# Substitutions in an antibody Fv modelled against a heavy-metal-associated domain

Target, a heavy-metal-associated domain-containing protein from Actinomycetes (possibly one domain of it; residues unprefixed): MTEKLVLKVQGMDCAGCEQRLTAAVQRLEGVRSAAADHATGVLEVELASGSDREAVTARVSEAGYTVTDQEARS

Starting Fv (heavy chain H: and light chain L:, each numbered sequentially): VH: EVQLVESGGGLVQPGGSLRLSCAASGFLFDFMVMNWVRQAPGKGLEWVANINDDGSETYYVDSVRGRFTISRDNAKNSLYLQMNSLRAEDTAVYYCARSRPGSGDESKEPLDYWGQGTLVTVSS VL: DIQMTQSPSTLSASVGDRVTITCRASQSISNYLAWYQQKPRKAPKLLIYKASTLQSGVPSRFSGSGSGTEFTLTISSLQPDDFATYYCQQANSLPYTFGGGTKVEIK

Predicted starting complex, target first:
């Protein structure tokens, strides 16, 4: 079972930025997949049920980007 | 929270050496380009050097090339500046600053977080 | 090396004034221009990058414009917290270079 988390991210300006952000997020326990689009600023994360959603937000900040909005989708 | 803490500044005679350190926390240090920027007392800002995320590429302003060496230890979340053959004109506050890597090898990213700096004084 | 020429070097203004600072590059830097604020004995703080993108947490009274060789920083209504020295910086190519700074003083 998985949950989908959708974040709006500021500072992601290139395709290399997408790869680095998704790699940083995928290192977190419980992350099944991550996809980022620098044109829209959207990061979509698929989480195992019960995973720490705030850890994803914290990891985005630790990677040097800013979360400006988030939506959870189950 | 992002923290960058410089240390190792002090008074040194011309021709001497110092090693500056910058301890990083609150972010993925091994994902960032790290920079040294200096400011002479009462003067403007001068970029000095940077080093890419894994330490494989370094760049220097011409006035310090051959005398200064930037390095990093990603296991210790630490950035270093070895300064040799110091001159009076190297007297400055030295700031550690980070930037995100950009596309390719060249970063076009701003210096988004800075430490509070460490003073280096080169005087007889 | 790309030279950055910043004007004015010093500016006196009152709270509520509109303040404009200009920065000129010796060659095109596209939009790779950042603005920093520095208060006495403090590190610089990023305000704006890519000429016009406001850094998170920076008040909306700050704005930036320009591309190519000419850039401006505008403070729409100067506040007491805005007394500082402002620097532009090109991030187009190494070595990164800064303008000479603009000190904004209260009148």

Nothing was tested in an assay, and all structures and effects on binding are model predictions.

## 1. H:Phe27Trp, H:Asp30Arg and L:Tyr49Arg

Predicted affinity fell sharply from that of the starting design, the initial reference. In that design, H:Phe27 of CDR-H1 lay against Glu62, H:Asp30 grazed Arg27, and framework L:Tyr49 brushed Gln10 and Gly11. The mutant could not be placed reliably, so repulsion between H:Arg30 and Arg27 was only a possible cause.

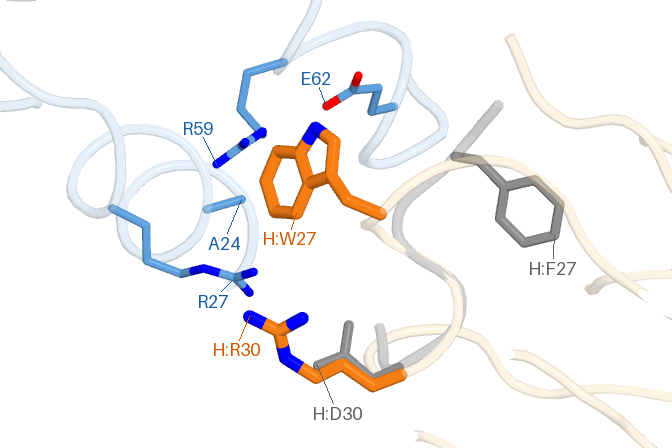
H:Phe27Trp and H:Asp30Arg laid onto the earlier pose near Arg27 and Glu62, with old side chains gray, new ones orange and target residues blue. Throughout, dashed lines are the polar contacts of just the one model drawn; a bond that most other predictions lack is treated as absent in the text.

## 2. H:Leu28Phe and H:Pro101Phe

This pair was expected to hurt binding severely. H:Leu28 had rested on helical Arg59, Glu62 and Ala63, with a backbone-to-backbone hydrogen bond to Glu62, while H:Pro101 of CDR-H3 had met Arg20. No dependable pose emerged to show whether either added ring was responsible.

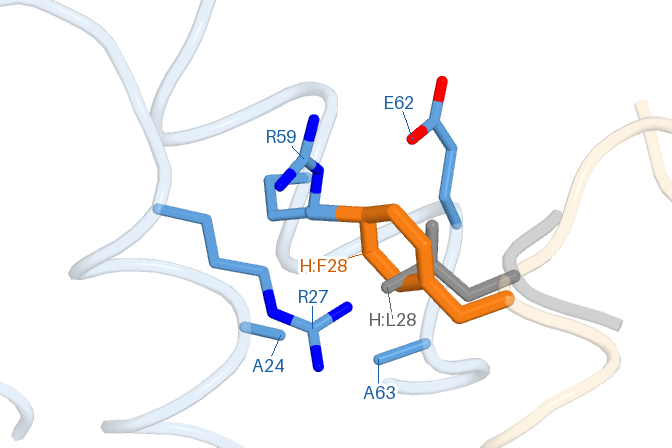
H:Leu28Phe with Arg59, Glu62 and Ala63.

## 3. H:Met32Phe, H:Ser103Ala and L:Ser56Ala

Predicted affinity rose, and this mutant became the reference. H:Met32 had touched only Ala63, whereas the phenylalanine also reached Arg20 and Gly64. A flat ring may cover small residues such as alanine and glycine well, although its effect was not isolated. H:Ala103 preserved the contact with Cys14, and L:Ala56 still only skimmed Thr66. H:Arg100 left Gly64 and Tyr65 for a salt bridge with Asp13, and H:Pro101 took over packing against them.

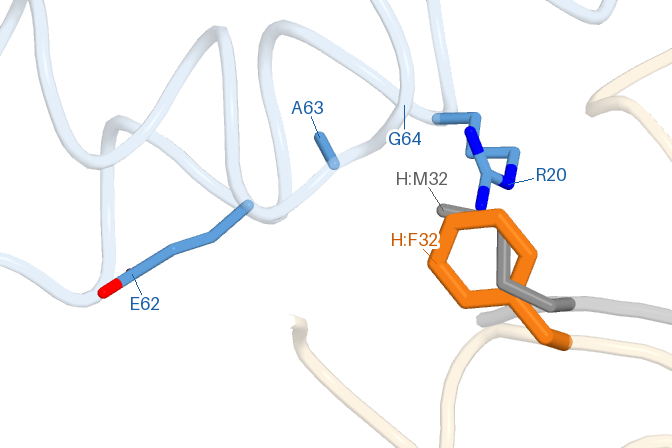
H:Met32Phe with Arg20, Ala63 and Gly64.

## 4. H:Phe27Tyr, H:Phe32Asp and H:Arg98Thr

The mutant was far inferior by the score. In the reference, H:Phe27 met Glu62, H:Phe32 covered Arg20, Ala63 and Gly64, and H:Arg98 lay at the edge of Gly64. Trading the H:Phe32 ring for a small charged group plausibly cost packing, but no reliable complex was obtained to support this.

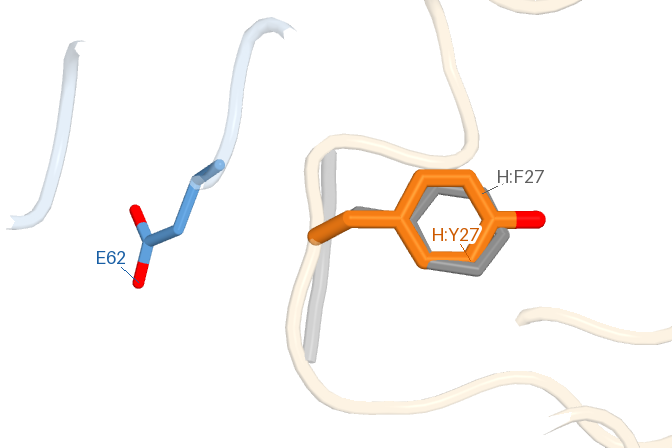
H:Phe27Tyr laid onto the earlier pose beside Glu62.

## 5. H:Leu28Phe, H:Phe32Tyr and L:Ala56Ser

A large decrease in predicted affinity followed. The substitutions enlarged H:Leu28, by then against Ala24, Arg59 and Glu62, added a hydroxyl to the ring over Ala63 and Gly64, and restored serine near Thr66. The binding mode was too uncertain to assign a cause.

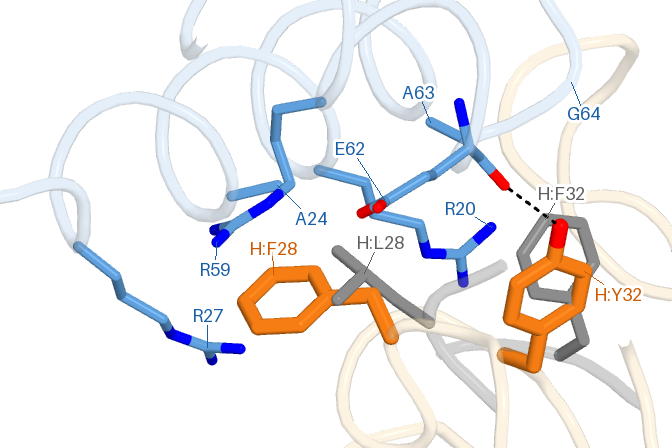
H:Leu28Phe and H:Phe32Tyr with Ala24, Arg59, Glu62, Ala63 and Gly64.

## 6. H:Asp30Glu and L:Tyr49Arg

These substitutions were expected to reduce affinity. H:Glu30 retained the salt bridge that H:Asp30 made with Arg27 in the reference. L:Arg49 paired with Asp13, which the tyrosine had scarcely reached, and L:Leu54 gained a backbone hydrogen bond to Gln10. However, H:Arg100 lost its own bridge to Asp13, H:Leu28 left Ala24, and H:Phe31 left Arg27. The new charge pair may simply have displaced an existing one while CDR-H1 packing loosened.

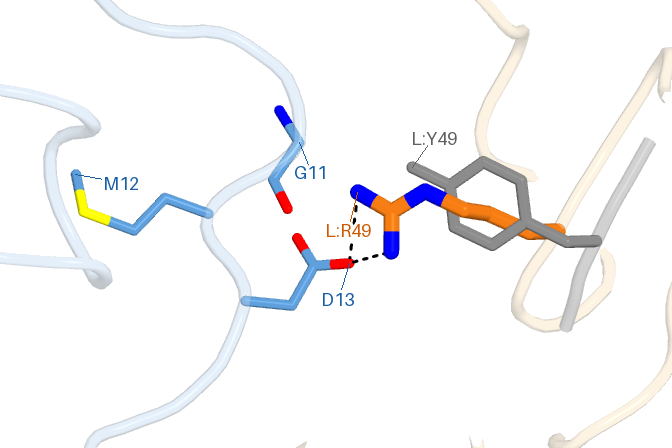
L:Tyr49Arg with Gly11, Met12 and Asp13.

## 7. H:Phe32Tyr and L:Leu54Pro

Predicted affinity fell steeply. H:Phe32 had packed closely on the target and L:Leu54 had only grazed Gln10, but the mutant gave no trustworthy pose. As in mutant 5, the tyrosine hydroxyl may have been poorly accommodated near Ala63 and Gly64. Proline could also have distorted CDR-L2.

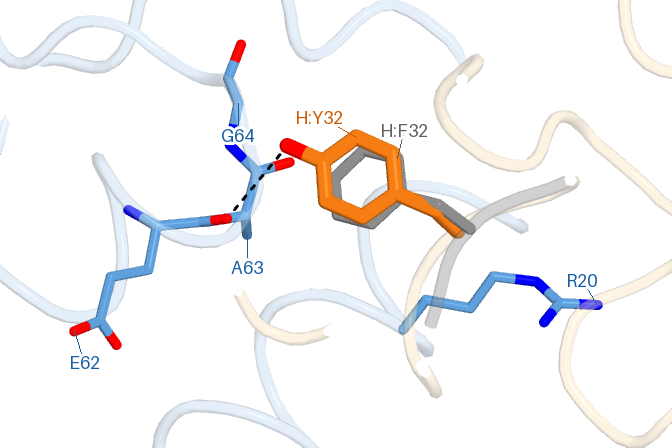
H:Phe32Tyr with Arg20, Ala63 and Gly64.

## 8. H:Phe31Met and H:Lys108Gly

The mutant was superior by the score and replaced the reference. H:Met31 kept the phenylalanine's backbone hydrogen bond to Arg20 and its packing along the helix at Arg20, Ala24 and Arg27. Neither H:Lys108 nor H:Gly108 contacted the target steadily. H:Arg100 gave up Asp13, hydrogen-bonded to the Gly64 backbone and settled against the like-charged Arg20, while H:Pro101 left Gly64 and Tyr65. These contacts did not readily explain the gain, though a flexible methionine may follow the helix surface more easily.

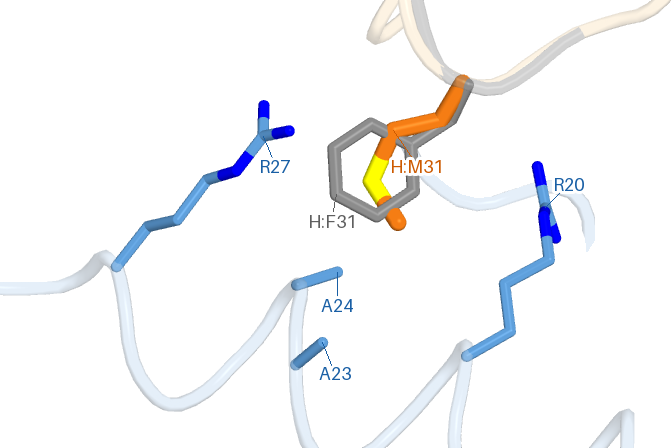
H:Phe31Met with Arg20, Ala24 and Arg27.

## 9. H:Met31Trp and H:Ala103Met

Enlarging these side chains was expected to reduce affinity greatly. H:Met31 had lain along Arg20, Ala24 and Arg27, and H:Ala103 against Gly16. Crowding at either site was conceivable, but the model found no convincing placement for the mutant.

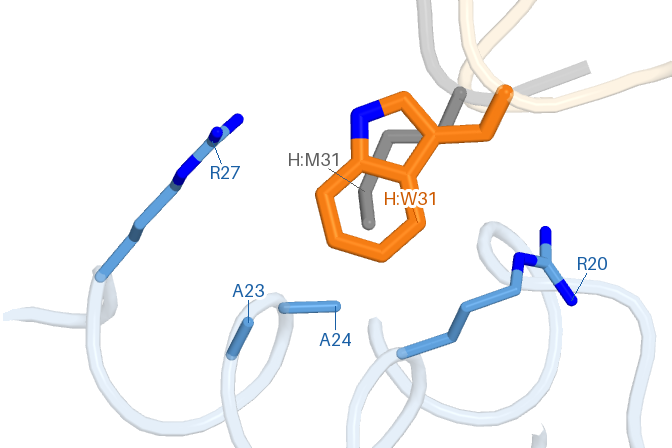
H:Met31Trp with Arg20, Ala24 and Arg27.

## 10. H:Leu28Phe, H:Asp30Ser and H:Met31Phe

Predicted affinity decreased markedly. H:Phe28 kept the leucine's contacts, so a ring could be accommodated there. Neutral H:Ser30 lost the salt bridge to Arg27. H:Phe31 reached Leu21, Ala63 and Tyr65 but gave up Arg27 and the backbone hydrogen bond to Arg20. H:Phe27 also left Glu62, and H:Arg100 left Arg20. The broader nonpolar contact apparently did not make up for the lost polar anchors.

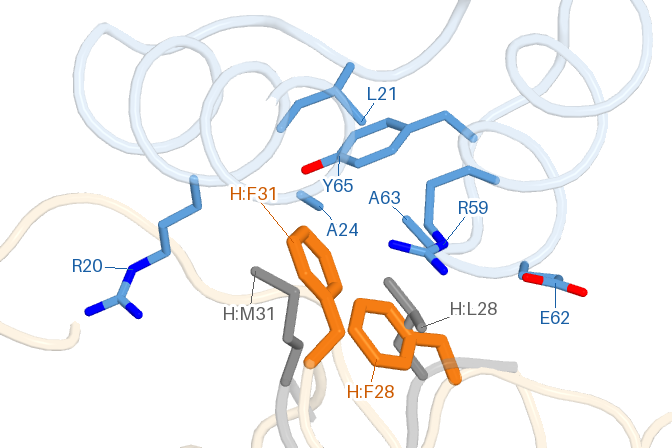
H:Leu28Phe and H:Met31Phe with Arg20, Leu21, Ala24, Glu62 and Tyr65.

## 11. H:Phe27Met and H:Leu28Ser

By the score, this mutant ranked far below the reference. Both original residues had packed against Glu62, and H:Leu28 also against Ala24 and Arg59. Serine offers little nonpolar surface to replace the leucine, but this explanation remained tentative without a credible pose.

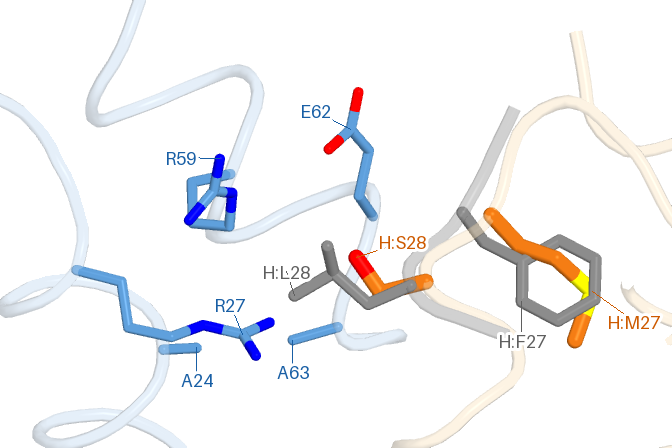
H:Phe27Met and H:Leu28Ser with Ala24, Arg59 and Glu62.

## 12. H:Leu28Ile and H:Arg98Val

The pair was expected to hurt binding badly, and the complex was not reliably modelled. Isoleucine branches nearer the backbone than leucine and might have disturbed the hydrogen bond to Glu62. H:Arg98 had hardly touched Gly64, but it could have supported the base of CDR-H3.

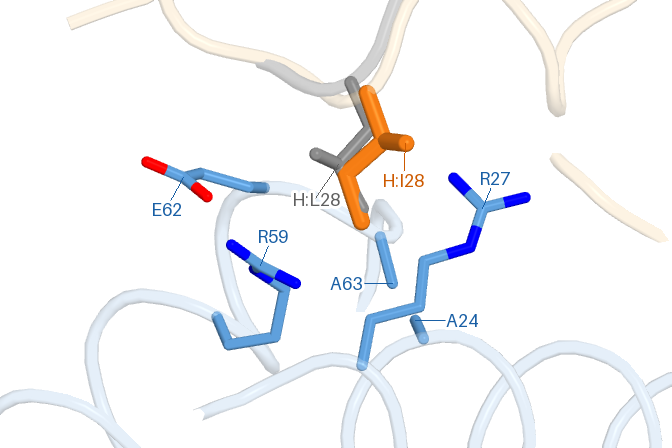
H:Leu28Ile with Ala24, Arg59 and Glu62.

## 13. H:Gly104Arg and L:Lys50Arg

Predicted affinity increased, and both substitutions entered the reference. L:Arg50 maintained the lysine's salt bridge to Asp13, though not its packing there. H:Arg104, like the glycine, made no lasting target contact. H:Arg100 moved from Arg20 and Gly64 back to Asp13, and H:Pro101 regained Gly64 and Tyr65. Exchanging a like-charge contact for a salt bridge may have helped, but neither substitution could be credited alone.

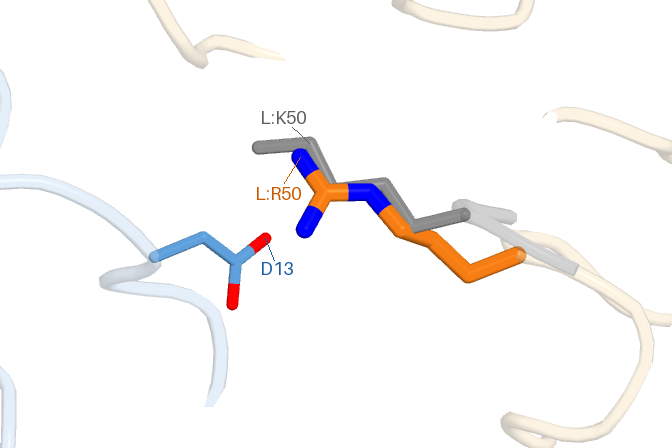
L:Lys50Arg with Asp13.

## 14. H:Met31Leu and H:Pro101Phe

A steep fall in predicted affinity resulted. H:Leu31 held the backbone hydrogen bond to Arg20 but lost the packing on Arg20, Ala24 and Arg27, perhaps because it reaches less far than methionine or phenylalanine. H:Phe101 still met Arg20 and Tyr65, but no longer Gly64. Removing proline may also have loosened CDR-H3.

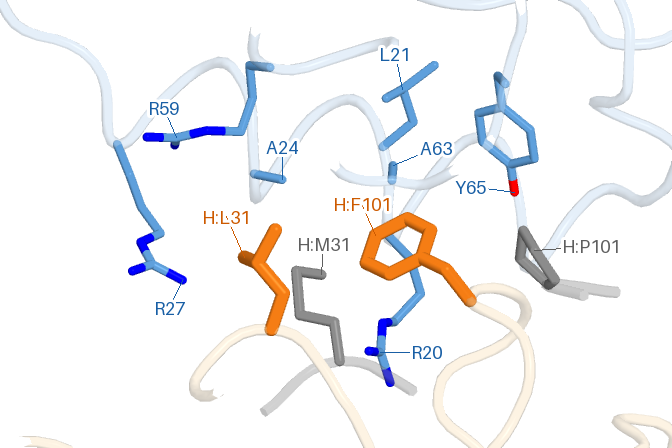
H:Met31Leu and H:Pro101Phe with Arg20, Ala24, Arg27 and Tyr65.

## 15. H:Phe27Lys and H:Leu28Tyr

These substitutions were expected to reduce affinity substantially. H:Phe27 had rested on Glu62, and H:Leu28 on Arg59 and Glu62. A lysine could in principle pair with Glu62, but the mutant yielded no dependable pose, leaving the loss unexplained by contacts.

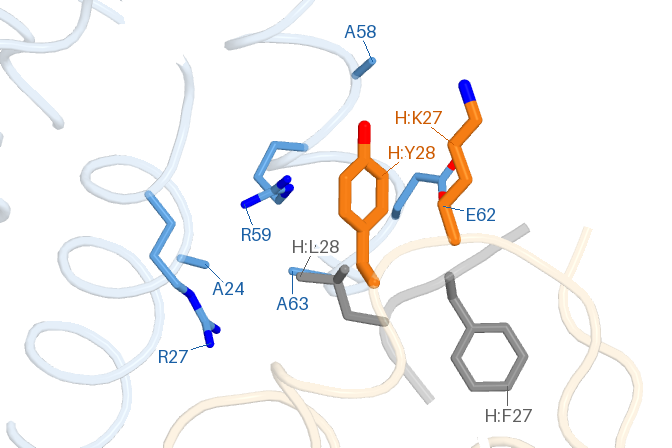
H:Phe27Lys and H:Leu28Tyr with Arg59, Glu62 and Ala63.

## 16. H:Phe32Asp, H:Pro101Phe and L:Ala56Ser

The mutant scored as far inferior, and its pose shifted. H:Asp32 formed a salt bridge with Arg20 in place of the ring's packing on Ala63 and Gly64. H:Phe101 moved from Gly64 and Tyr65 to Cys14 and Gly16 while still touching Arg20, and L:Ser56 only brushed Thr66, where the alanine had packed. H:Met31 reached Ala23, and H:Arg98 and H:Arg100 approached the like-charged Arg20. The backbone hydrogen bonds of H:Leu28 and H:Met31 disappeared, as did the H:Phe27 contact with Glu62. The new bridge apparently could not offset this loss of CDR-H1 anchoring.

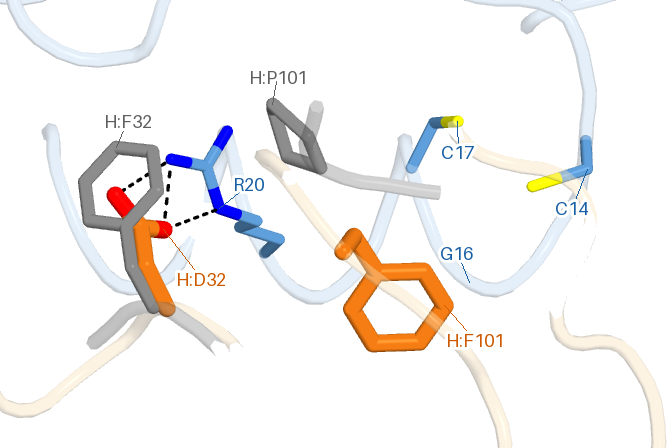
H:Phe32Asp and H:Pro101Phe near Cys14, Gly16 and Arg20, with the old binder laid onto the new pose.

## Final design and target preferences

Mutant 13 was the best overall, with predicted affinity far above the start and an interface modelled with moderate confidence. It carried H:Phe31Met, H:Met32Phe, H:Ser103Ala, H:Gly104Arg, H:Lys108Gly, L:Lys50Arg and L:Ser56Ala.

Final sequence: VH: EVQLVESGGGLVQPGGSLRLSCAASGFLFDMFVMNWVRQAPGKGLEWVANINDDGSETYYVDSVRGRFTISRDNAKNSLYLQMNSLRAEDTAVYYCARSRPGARDESGEPLDYWGQGTLVTVSS VL: DIQMTQSPSTLSASVGDRVTITCRASQSISNYLAWYQQKPRKAPKLLIYRASTLQAGVPSRFSGSGSGTEFTLTISSLQPDDFATYYCQQANSLPYTFGGGTKVEIK

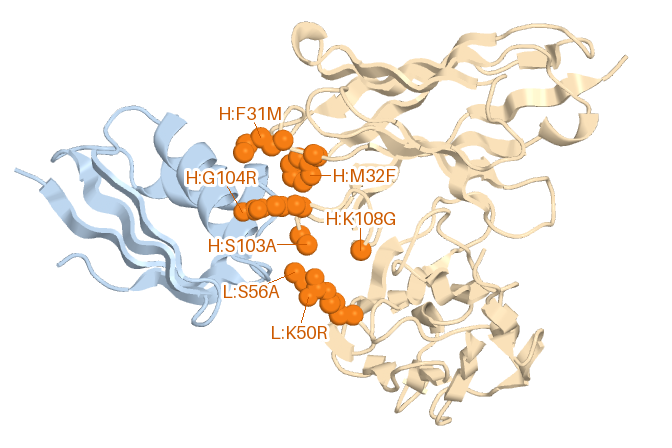
The final complex, with the target pale blue, the binder pale orange and side chains that differ from the start as orange spheres.

The predictions favored nonpolar packing on the target's helices, held in place by backbone hydrogen bonds. H:Phe27 and H:Leu28 suited Glu62, with the leucine also covering Arg59. A long, flexible H:Met31 suited Arg20, Ala24 and Arg27, the plain ring of H:Phe32 suited Ala63 and Gly64, and compact H:Pro101 suited Arg20, Gly64 and Tyr65. Charged partners completed the interface: acidic H:Asp30 for Arg27, and basic H:Arg100 and L:Arg50 for Asp13, although H:Glu109 remained close to that like charge. At the edge, L:Leu54 hydrogen-bonded to Gln10 and L:Ala56 rested on Thr66.

The predictions disfavored mutants that replaced H:Phe27, H:Leu28 or H:Arg98, put tyrosine or aspartate at H:32, put tryptophan or leucine at H:31, removed the acid at H:30, or put phenylalanine at H:101. Because substitutions were always made in groups, these preferences were inferences. New salt bridges were not favored when they came at the expense of existing packing and hydrogen bonds.